Reading mutations in a minibinder against an archaeal zinc finger protein

A tryptophan on one of the target's helices is the landmark of this binding site. Alanines and other nonpolar residues surround it, and nearby runs a loop mixing leucines with acidic side chains. The target is a PHD-type zinc finger domain-containing protein from Ignisphaera aggregans, possibly just one domain of it, and the binder is a helical miniprotein of 93 residues.

Target sequence: MELKSLCVICGKHVSDEEIVKCSVCGASMHKSCARDESLLDSEENYLCPYDAMLAALDWFDAIVTTYVSTLDENQKNDILSRLKAYVELLTK

Starting binder: GLDHKSPKDRIKARKIILSFLFKKLLKMASKSNSKREIRALFDSYEILLKQNIGYVKQEIKEAEEVDEEIKENVKKIEELVEKFKRERRRFLN

Backbone model:
């Protein structure tokens, strides 16, 4: 069947010489696509965009679960506005 | 989503995620001109770090055996904690 992998970042085939794998889920990427600074960790591990987004949400969740009760209404509304923009981006 | 993974795989994923986010922390801190902002970045990451250490401790109890892979990933997390302390001092002192 399929011996070639598709890069989850650009959608094109990844050769054995260029392939890197997401360290969490195993998704295939070009090393050049994953080398964009947002996806490389300090030990040459790579995260795909999906797992990188989930990692950022884990960080946000840790702060929210600890401090949400300290926010006033203006602060909550500002955060909600930012979150609503992301909901629109993901659903459109 | 780590819930479907074995305790061993969850510990490994946590090490990877914490390391990835630590690099992001250092990048954001290096770009900031504000000690207040830098302190907030380190404080917020520390909350995540402590929560995940707690999860790792529980996952070790759930594991049927503590093999060499679990020991190595735990060691890497401990090394990350020490590096976090050093970098915090460097940026805030």
């Amino acid at each position: 069947m399929e011996l070639k992998s598709l890069c989850v970042i650009c959608g094109k085939h990844v050769s054995d010489e260029e392939i890197v794998k997401c360290s969490v889920c195993g998704a295939s990427m070009h090393k050049s696509c994953a080398r964009d600074e947002s996806l490389l960790d300090s030990e040459e591990n790579y995260l795909c965009p999906y797992d990188a987004m989930l990692a950022a949400l884990d960080w946000f969740d840790a702060i929210v679960t600890t401090y949400v009760s300290t926010l006033d209404e203006n602060q909550k509304n500002d955060i909600l506005s930012r979150l609503k923009a992301y909901v629109e981006l993901l659903t459109k | 989503g780590l819930d479907h993974k074995s305790p061993k795989d969850r510990i490994k994923a946590r090490k990877i995620i914490l390391s990835f986010l630590f690099k992001k922390l250092l990048k954001m801190a290096s770009k900031s001109n504000s000690k207040r902002e830098i302190r907030a970045l380190f404080d917020s990451y520390e909350i995540l770090l402590k929560q995940n250490i707690g999860y790792v401790k529980q996952e070790i109890k759930e594991a049927e055996e503590v093999d060499e892979e679990i020991k190595e990933n735990v060691k890497k997390i401990e090394e990350l904690v020490e590096k976090f302390k050093r970098e915090r001092r460097r940026f805030l002192n």

All structures and binding outcomes here are computer predictions, not measurements. Each mutant is made from the current lead and compared with it, beginning with the starting binder. Mutations always refer to binder positions.

Q: In the binder's first helix, F20 rests against target L39, L47 and A52, and L25 against target W59. How does F20T+L25V fare?

A: The calculation disfavors it, and no reliable binding pose emerges. Both side chains shrink, which probably leaves nonpolar surface uncovered, but their effects cannot be separated.

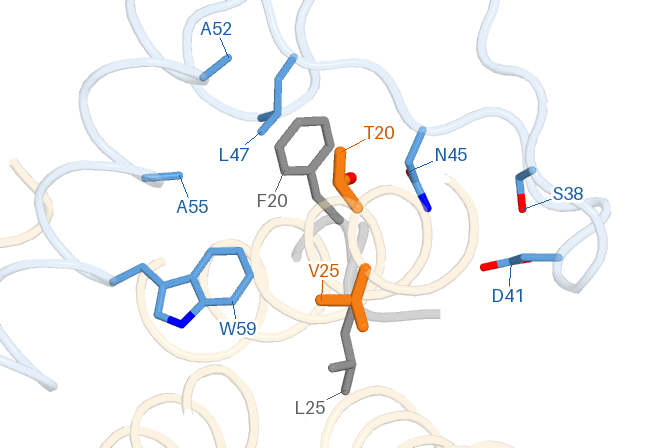
F20T+L25V near target L47, A52 and W59, with old side chains in gray, new ones in orange and target residues in blue. Only one of the repeated predictions is pictured each time, with dashes for its possible hydrogen bonds; the text goes by what most predictions agree on, which may be fewer bonds.

Q: Binder I16, in the first helix, touches target S23. What does I16F do?

A: The prediction hardly moves, so the mutation is not kept. F16 still touches S23 and adds packing and a backbone hydrogen bond with target N45, while binder K15 loses its salt bridge to target E43. Gain and loss may cancel.

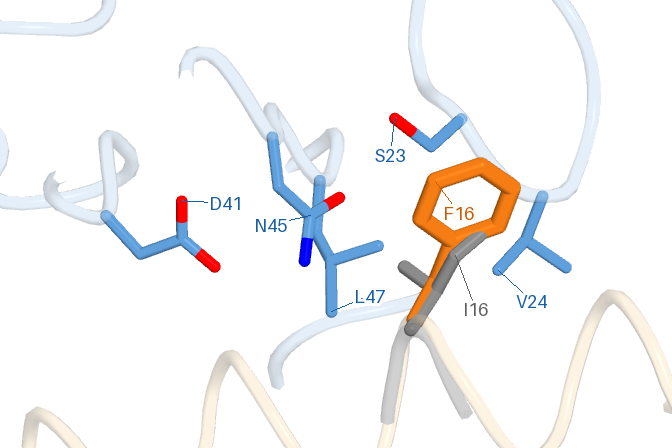
I16F beside target S23, N45 and L47.

Q: K76, in the binder's third helix, only grazes target E43. What follows from K76L?

A: The result is essentially a tie, and the lead stays. L76 has no lasting target contact. Binder F20 picks up target L40 and binder K27 pairs with target E37, but binder K24 loses its hydrogen bond to the backbone of target S38. Position 76 seems peripheral.

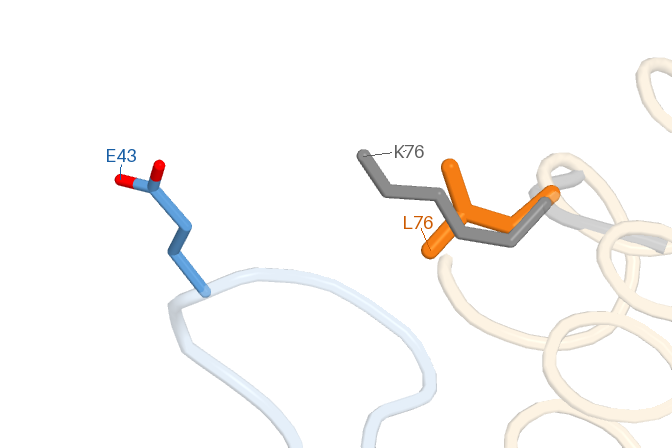
K76L with target E43.

Q: Binder F20 covers target L39, L47 and A52, while K24, a turn further on, hydrogen-bonds to the backbone of target S38. What about F20N+K24E?

A: This mutant is disfavored and has no dependable pose. Asparagine is a poor match for leucines, and glutamate cannot donate lysine's hydrogen bond and adds negative charge near an acidic loop. Either could be responsible.

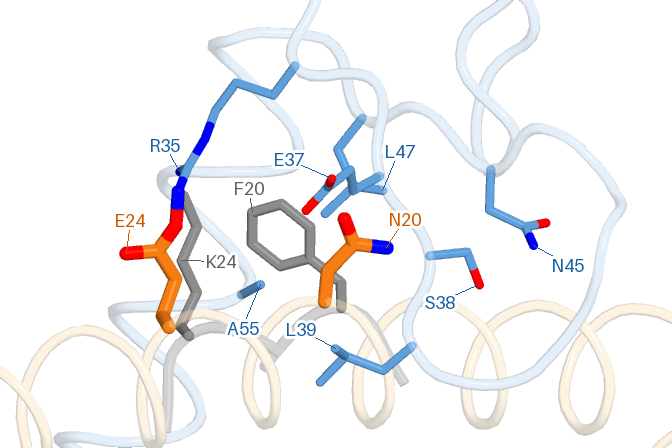
F20N+K24E near target E37, S38, L39 and L47.

Q: G1, at the binder's tip, brushes target L54, and Y45, in the second helix, lies against target W59. How is G1F+Y45W judged?

A: It is disfavored by the calculation, which cannot place it with confidence. A larger ring at 45 might crowd W59, though the new phenylalanine could also be at fault.

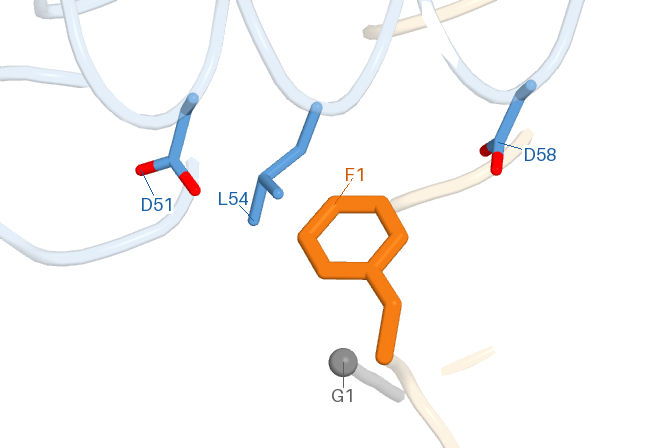
G1F near target D51, L54 and D58.

Q: Binder F20 meets target L39, L47 and A52, and binder Y45 meets target W59. What happens with F20K+Y45I?

A: The pair is disfavored, with no convincing pose. Lysine brings a charge to a greasy patch, and isoleucine lacks tyrosine's flat face, so both are plausible causes.

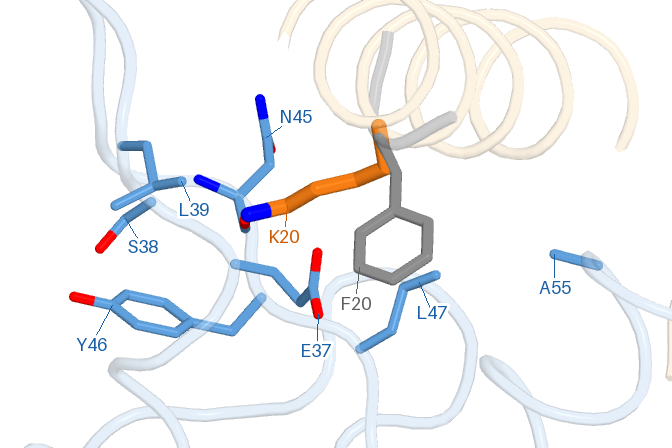
F20K near target L39, L47 and A55.

Q: L21, in the binder's first helix, sits against target A55 and W59, and binder Y45 also touches W59. How does L21Y+Y45S compare?

A: The calculation strongly disfavors it and settles on no pose. Enlarging one neighbor of the tryptophan while shrinking another probably spoils the fit around it.

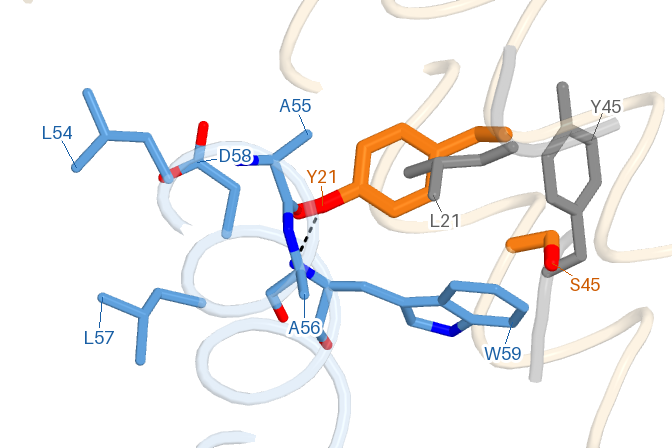
L21Y+Y45S around target A55, A56 and W59.

Q: Binder Y45 leans on target W59. What is the effect of Y45R alone?

A: It is heavily disfavored, and the pose becomes uncertain. Here the loss belongs to position 45. Arginine can stack on aromatic rings, but every replacement so far has been in a disfavored mutant, suggesting that tyrosine's particular shape suits this spot.

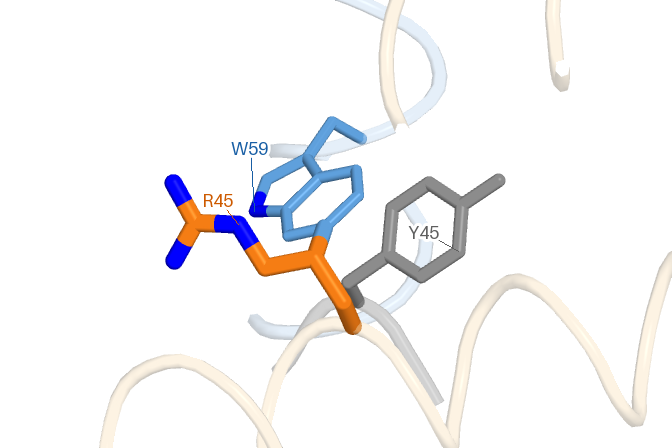
Y45R next to target W59.

Q: L48, in the binder's second helix, contacts target D58, W59 and A62. What does L48F bring?

A: The calculation favors it, and it becomes the current lead. F48 touches the same target residues, and binder F20 now also reaches target L40. The broader ring probably fills the space beside W59 more completely, with the small A62 leaving room.

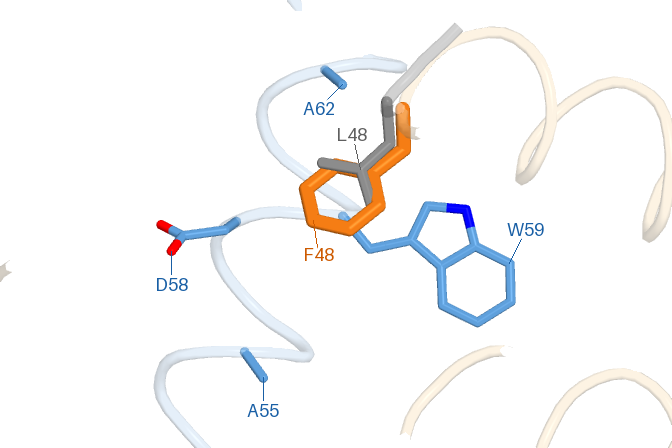
L48F among target A55, D58, W59 and A62.

Q: Binder F20 now touches target L39, L40, L47 and A52. How does F20Y fare?

A: It is disfavored and set aside. The binder shifts, and Y20 keeps only L47 and A52. Contacts present in the lead also vanish: binder K5's hydrogen bond to the backbone of target V24, binder I16's packing on target L47, and binder S19's hydrogen bond to target D41. With these neighbors, the added hydroxyl seems hard to accommodate.

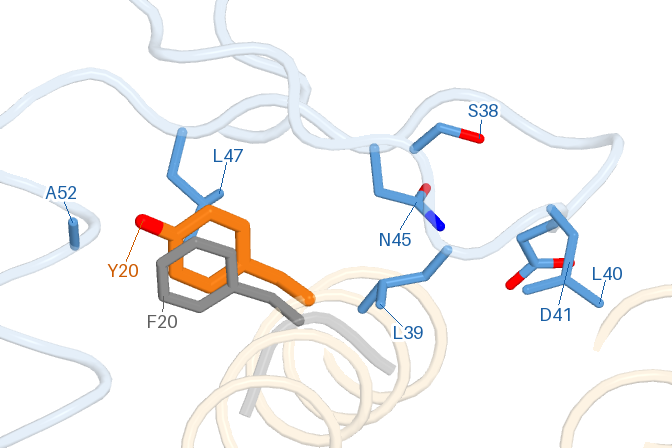
F20Y among target L39, L40, L47 and A52.

Q: In the current lead, binder I16 nestles against target S23, N45 and L47. What about I16L?

A: The calculation disfavors it by a wide margin. L16 keeps S23 and N45 but misses L47, binder K15 loses its salt bridge to target E43, and binder S19 lets go of target D41. The altered branching may unsettle the helix against the loops, at least in this sequence.

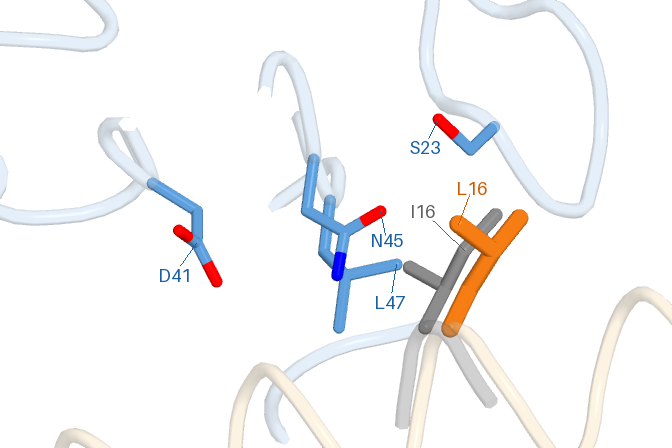
I16L beside target S23, N45 and L47.

Q: Binder L21 contacts target A55 and W59, and M28, further along the first helix, also contacts W59. What comes of L21E+M28N?

A: Strongly disfavored, this mutant yields no trustworthy pose. Nonpolar contacts give way to side chains that prefer water, a likely penalty next to tryptophan, although neither mutation is tested alone.

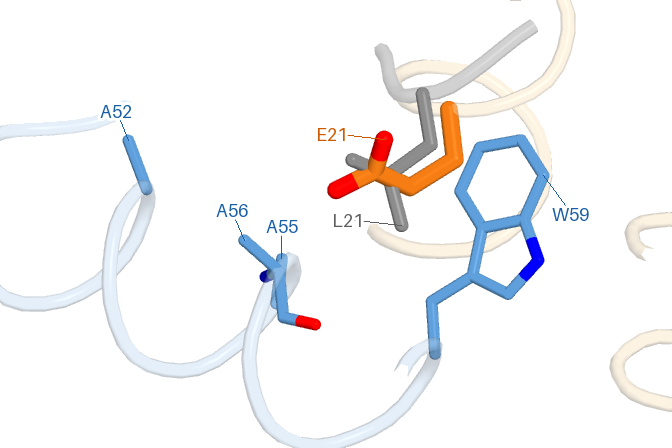
L21E near target A55, A56 and W59.

Q: Binder F20 lies on target L39, L40, L47 and A52, and binder L25 started out against target W59. How does the exchange F20L+L25F do?

A: It is sharply disfavored, with no well-defined pose. The binder's composition is unchanged, so where the ring sits apparently matters more than overall greasiness.

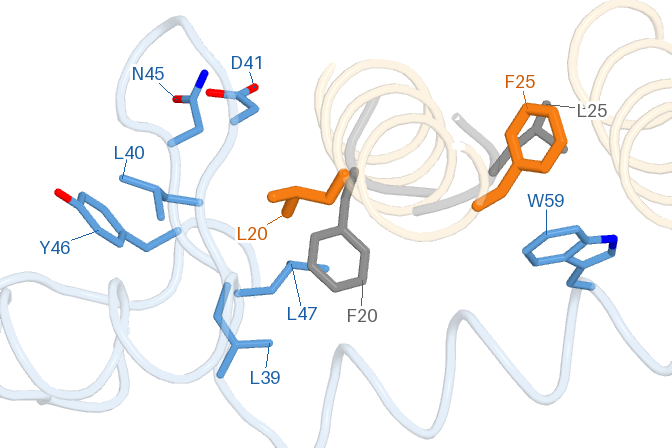
F20L+L25F near target L39, L40, L47 and W59.

Q: Binder S19 touches and hydrogen-bonds to target D41. Binder S44, in the second helix, hydrogen-bonds to target W59 and touches target I63. What does S19G+S44R do?

A: The calculation weighs heavily against it and finds no reliable pose. Glycine removes a hydroxyl and tends to loosen helices, while arginine may be too long for serine's niche. The blame cannot be divided.

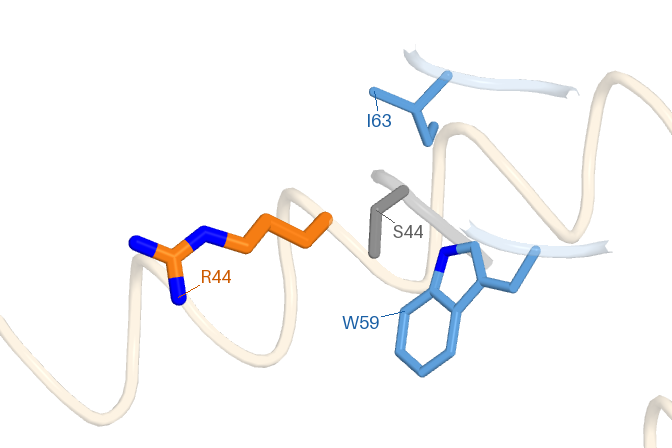
S44R beside target W59 and I63.

Q: Binder F20 covers the patch around target L39 and L47, while binder I47, in the second helix, contacts target A62, I63, T66 and Y67. How is F20L+I47T judged?

A: It is greatly disfavored, and its placement is uncertain. Each mutation trims nonpolar bulk, so both helices may lose grip at once.

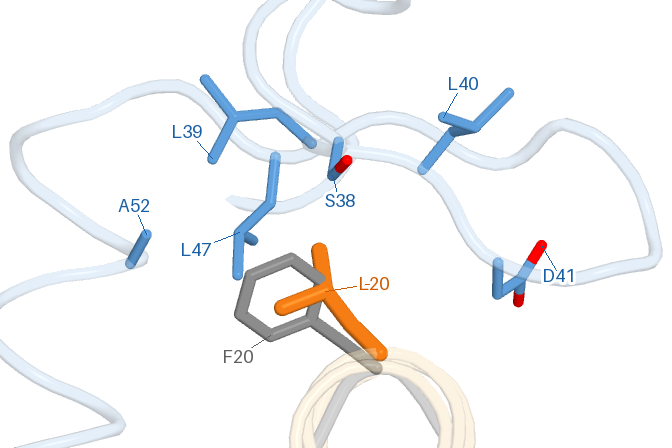
F20L among target L39, L40, L47 and A52.

Q: Binder I16 touches target S23, N45 and L47, and binder L21 touches target A55 and W59. What happens with I16L+L21I?

A: The calculation is about neutral, so the lead stands. L16 again misses target L47, and I21 keeps A55 and W59. Binder K5 gains packing on target V24, while binder S44's backbone hydrogen bond and binder Y45's packing with W59 disappear. L21I evidently offsets the large penalty of I16L, but the contacts do not explain how.

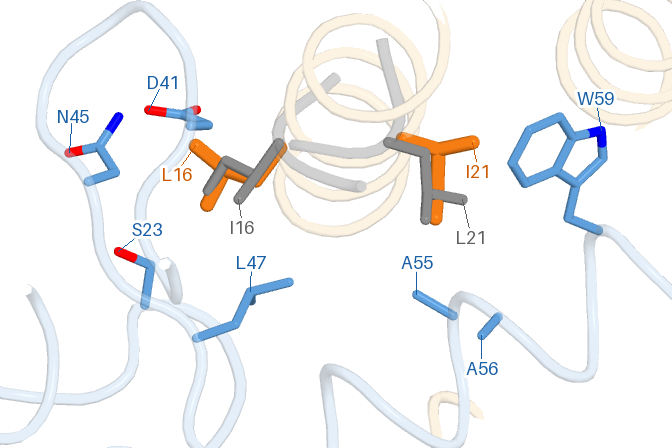
I16L+L21I near target S23, L47, A55 and W59.

Q: Binder F20 contacts target L39, L40, L47 and A52, and its neighbor L21 contacts target A55 and W59. How about F20I+L21I?

A: This one is disfavored. I21 holds the same partners, but I20 trades L39 and A52 for target S38 and D41. Binder K5 gains packing on target V24, yet binder I16 leaves target L47, and binder S19 and K24 lose their hydrogen bonds to the target loop. The missing ring is the likelier cause, though it is not isolated.

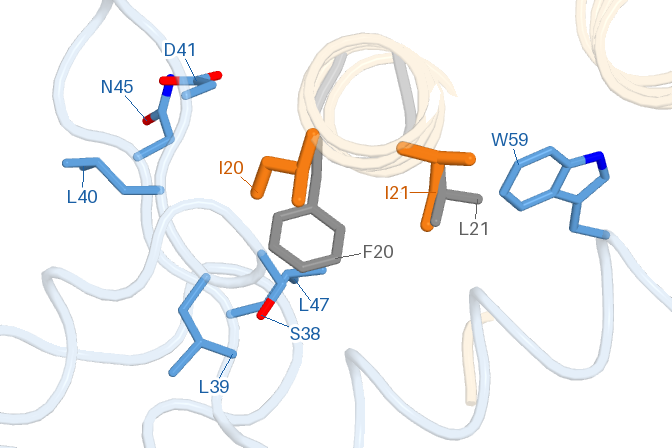
F20I+L21I near target L39, L40, L47 and W59.

Q: Binder S19 hydrogen-bonds to target D41, and binder F20 rests on target L39, L40, L47 and A52. What does S19D+F20Y do?

A: It is favored by the calculation and takes over as the current lead. D19 hydrogen-bonds to the side chain and backbone of target S42, despite lying near the like charges of target D41 and E43. Y20 touches target L39, D41, L47 and A52. Binder K15 adds a salt bridge to D41, and binder K5 and K23 gain packing on target V24 and S42, respectively. Since F20Y alone is disfavored, S19D makes the difference in this background, perhaps by holding the loop where tyrosine fits.

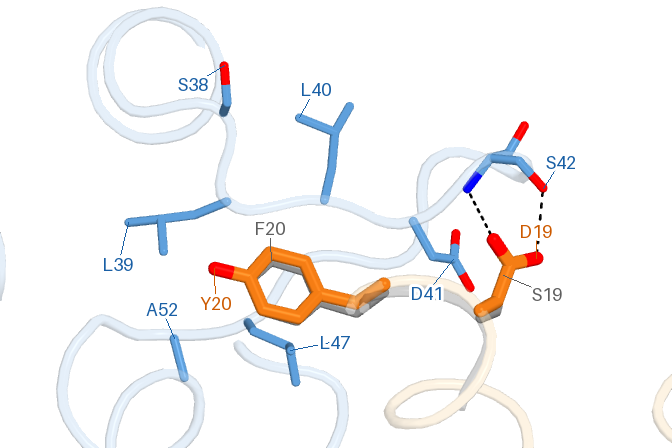
S19D+F20Y with target L39, D41, S42 and L47.

Q: Binder K23, in the first helix, hydrogen-bonds to the backbone of target L40 and touches target D41 and S42. Binder Q51, in the second, just skims target A62. How does K23L+Q51R fare?

A: The calculation strongly favors it, making it the current lead. L23 gives up the hydrogen bond but stays against D41 and S42, and binder Y20 gains target L40. R51 packs on A62, forms a salt bridge with target D61 and hydrogen-bonds to target T65. Arginine's reach and charge offer an attractive explanation, but leucine may contribute too.

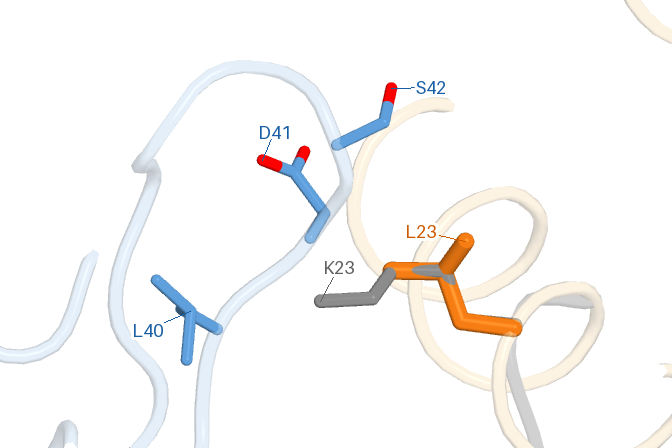
K23L beside target L40, D41 and S42.

The best design overall carries S19D+F20Y+K23L+L48F+Q51R. It is strongly favored over the start, and its interface is predicted with confidence.

Final binder: GLDHKSPKDRIKARKIILDYLFLKLLKMASKSNSKREIRALFDSYEIFLKRNIGYVKQEIKEAEEVDEEIKENVKKIEELVEKFKRERRRFLN

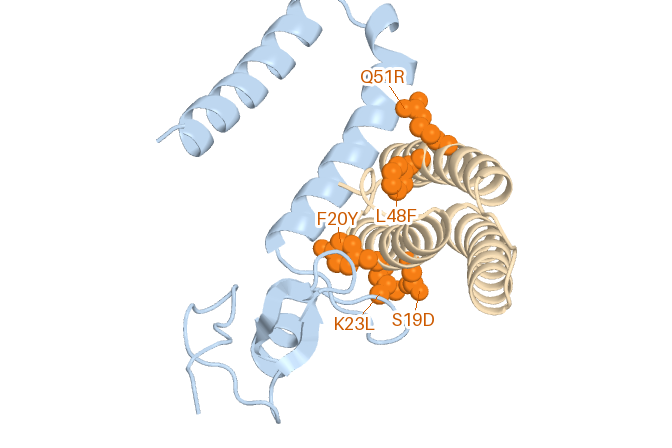
The final complex, with the target in pale blue, the binder in pale orange and side chains that differ from the start as orange spheres.

The predictions favor a binder that surrounds target W59 with closely fitted side chains: leucine at 21, methionine at 28, a small hydrogen-bonding serine at 44, tyrosine at 45 and phenylalanine at 48, with isoleucine at 47 covering the adjoining helix surface. The patch around target L39, L40, L47 and A52 is best served by an aromatic ring at binder position 20, with tyrosine favored only alongside D19, and isoleucine is the safer choice at 16.

At the edges, the favored design offers D19 to target S42, K15 to the acidic loop and K24 to the backbone of target S38. It also combines L23 against that loop with R51 reaching target D61 and T65. The calculations argue against replacing Y45, giving up the ring at 20, or bringing charged side chains into the nonpolar center, though much of that evidence comes from paired mutations. They also warn against assuming that a mutation behaves the same way once its neighbors change.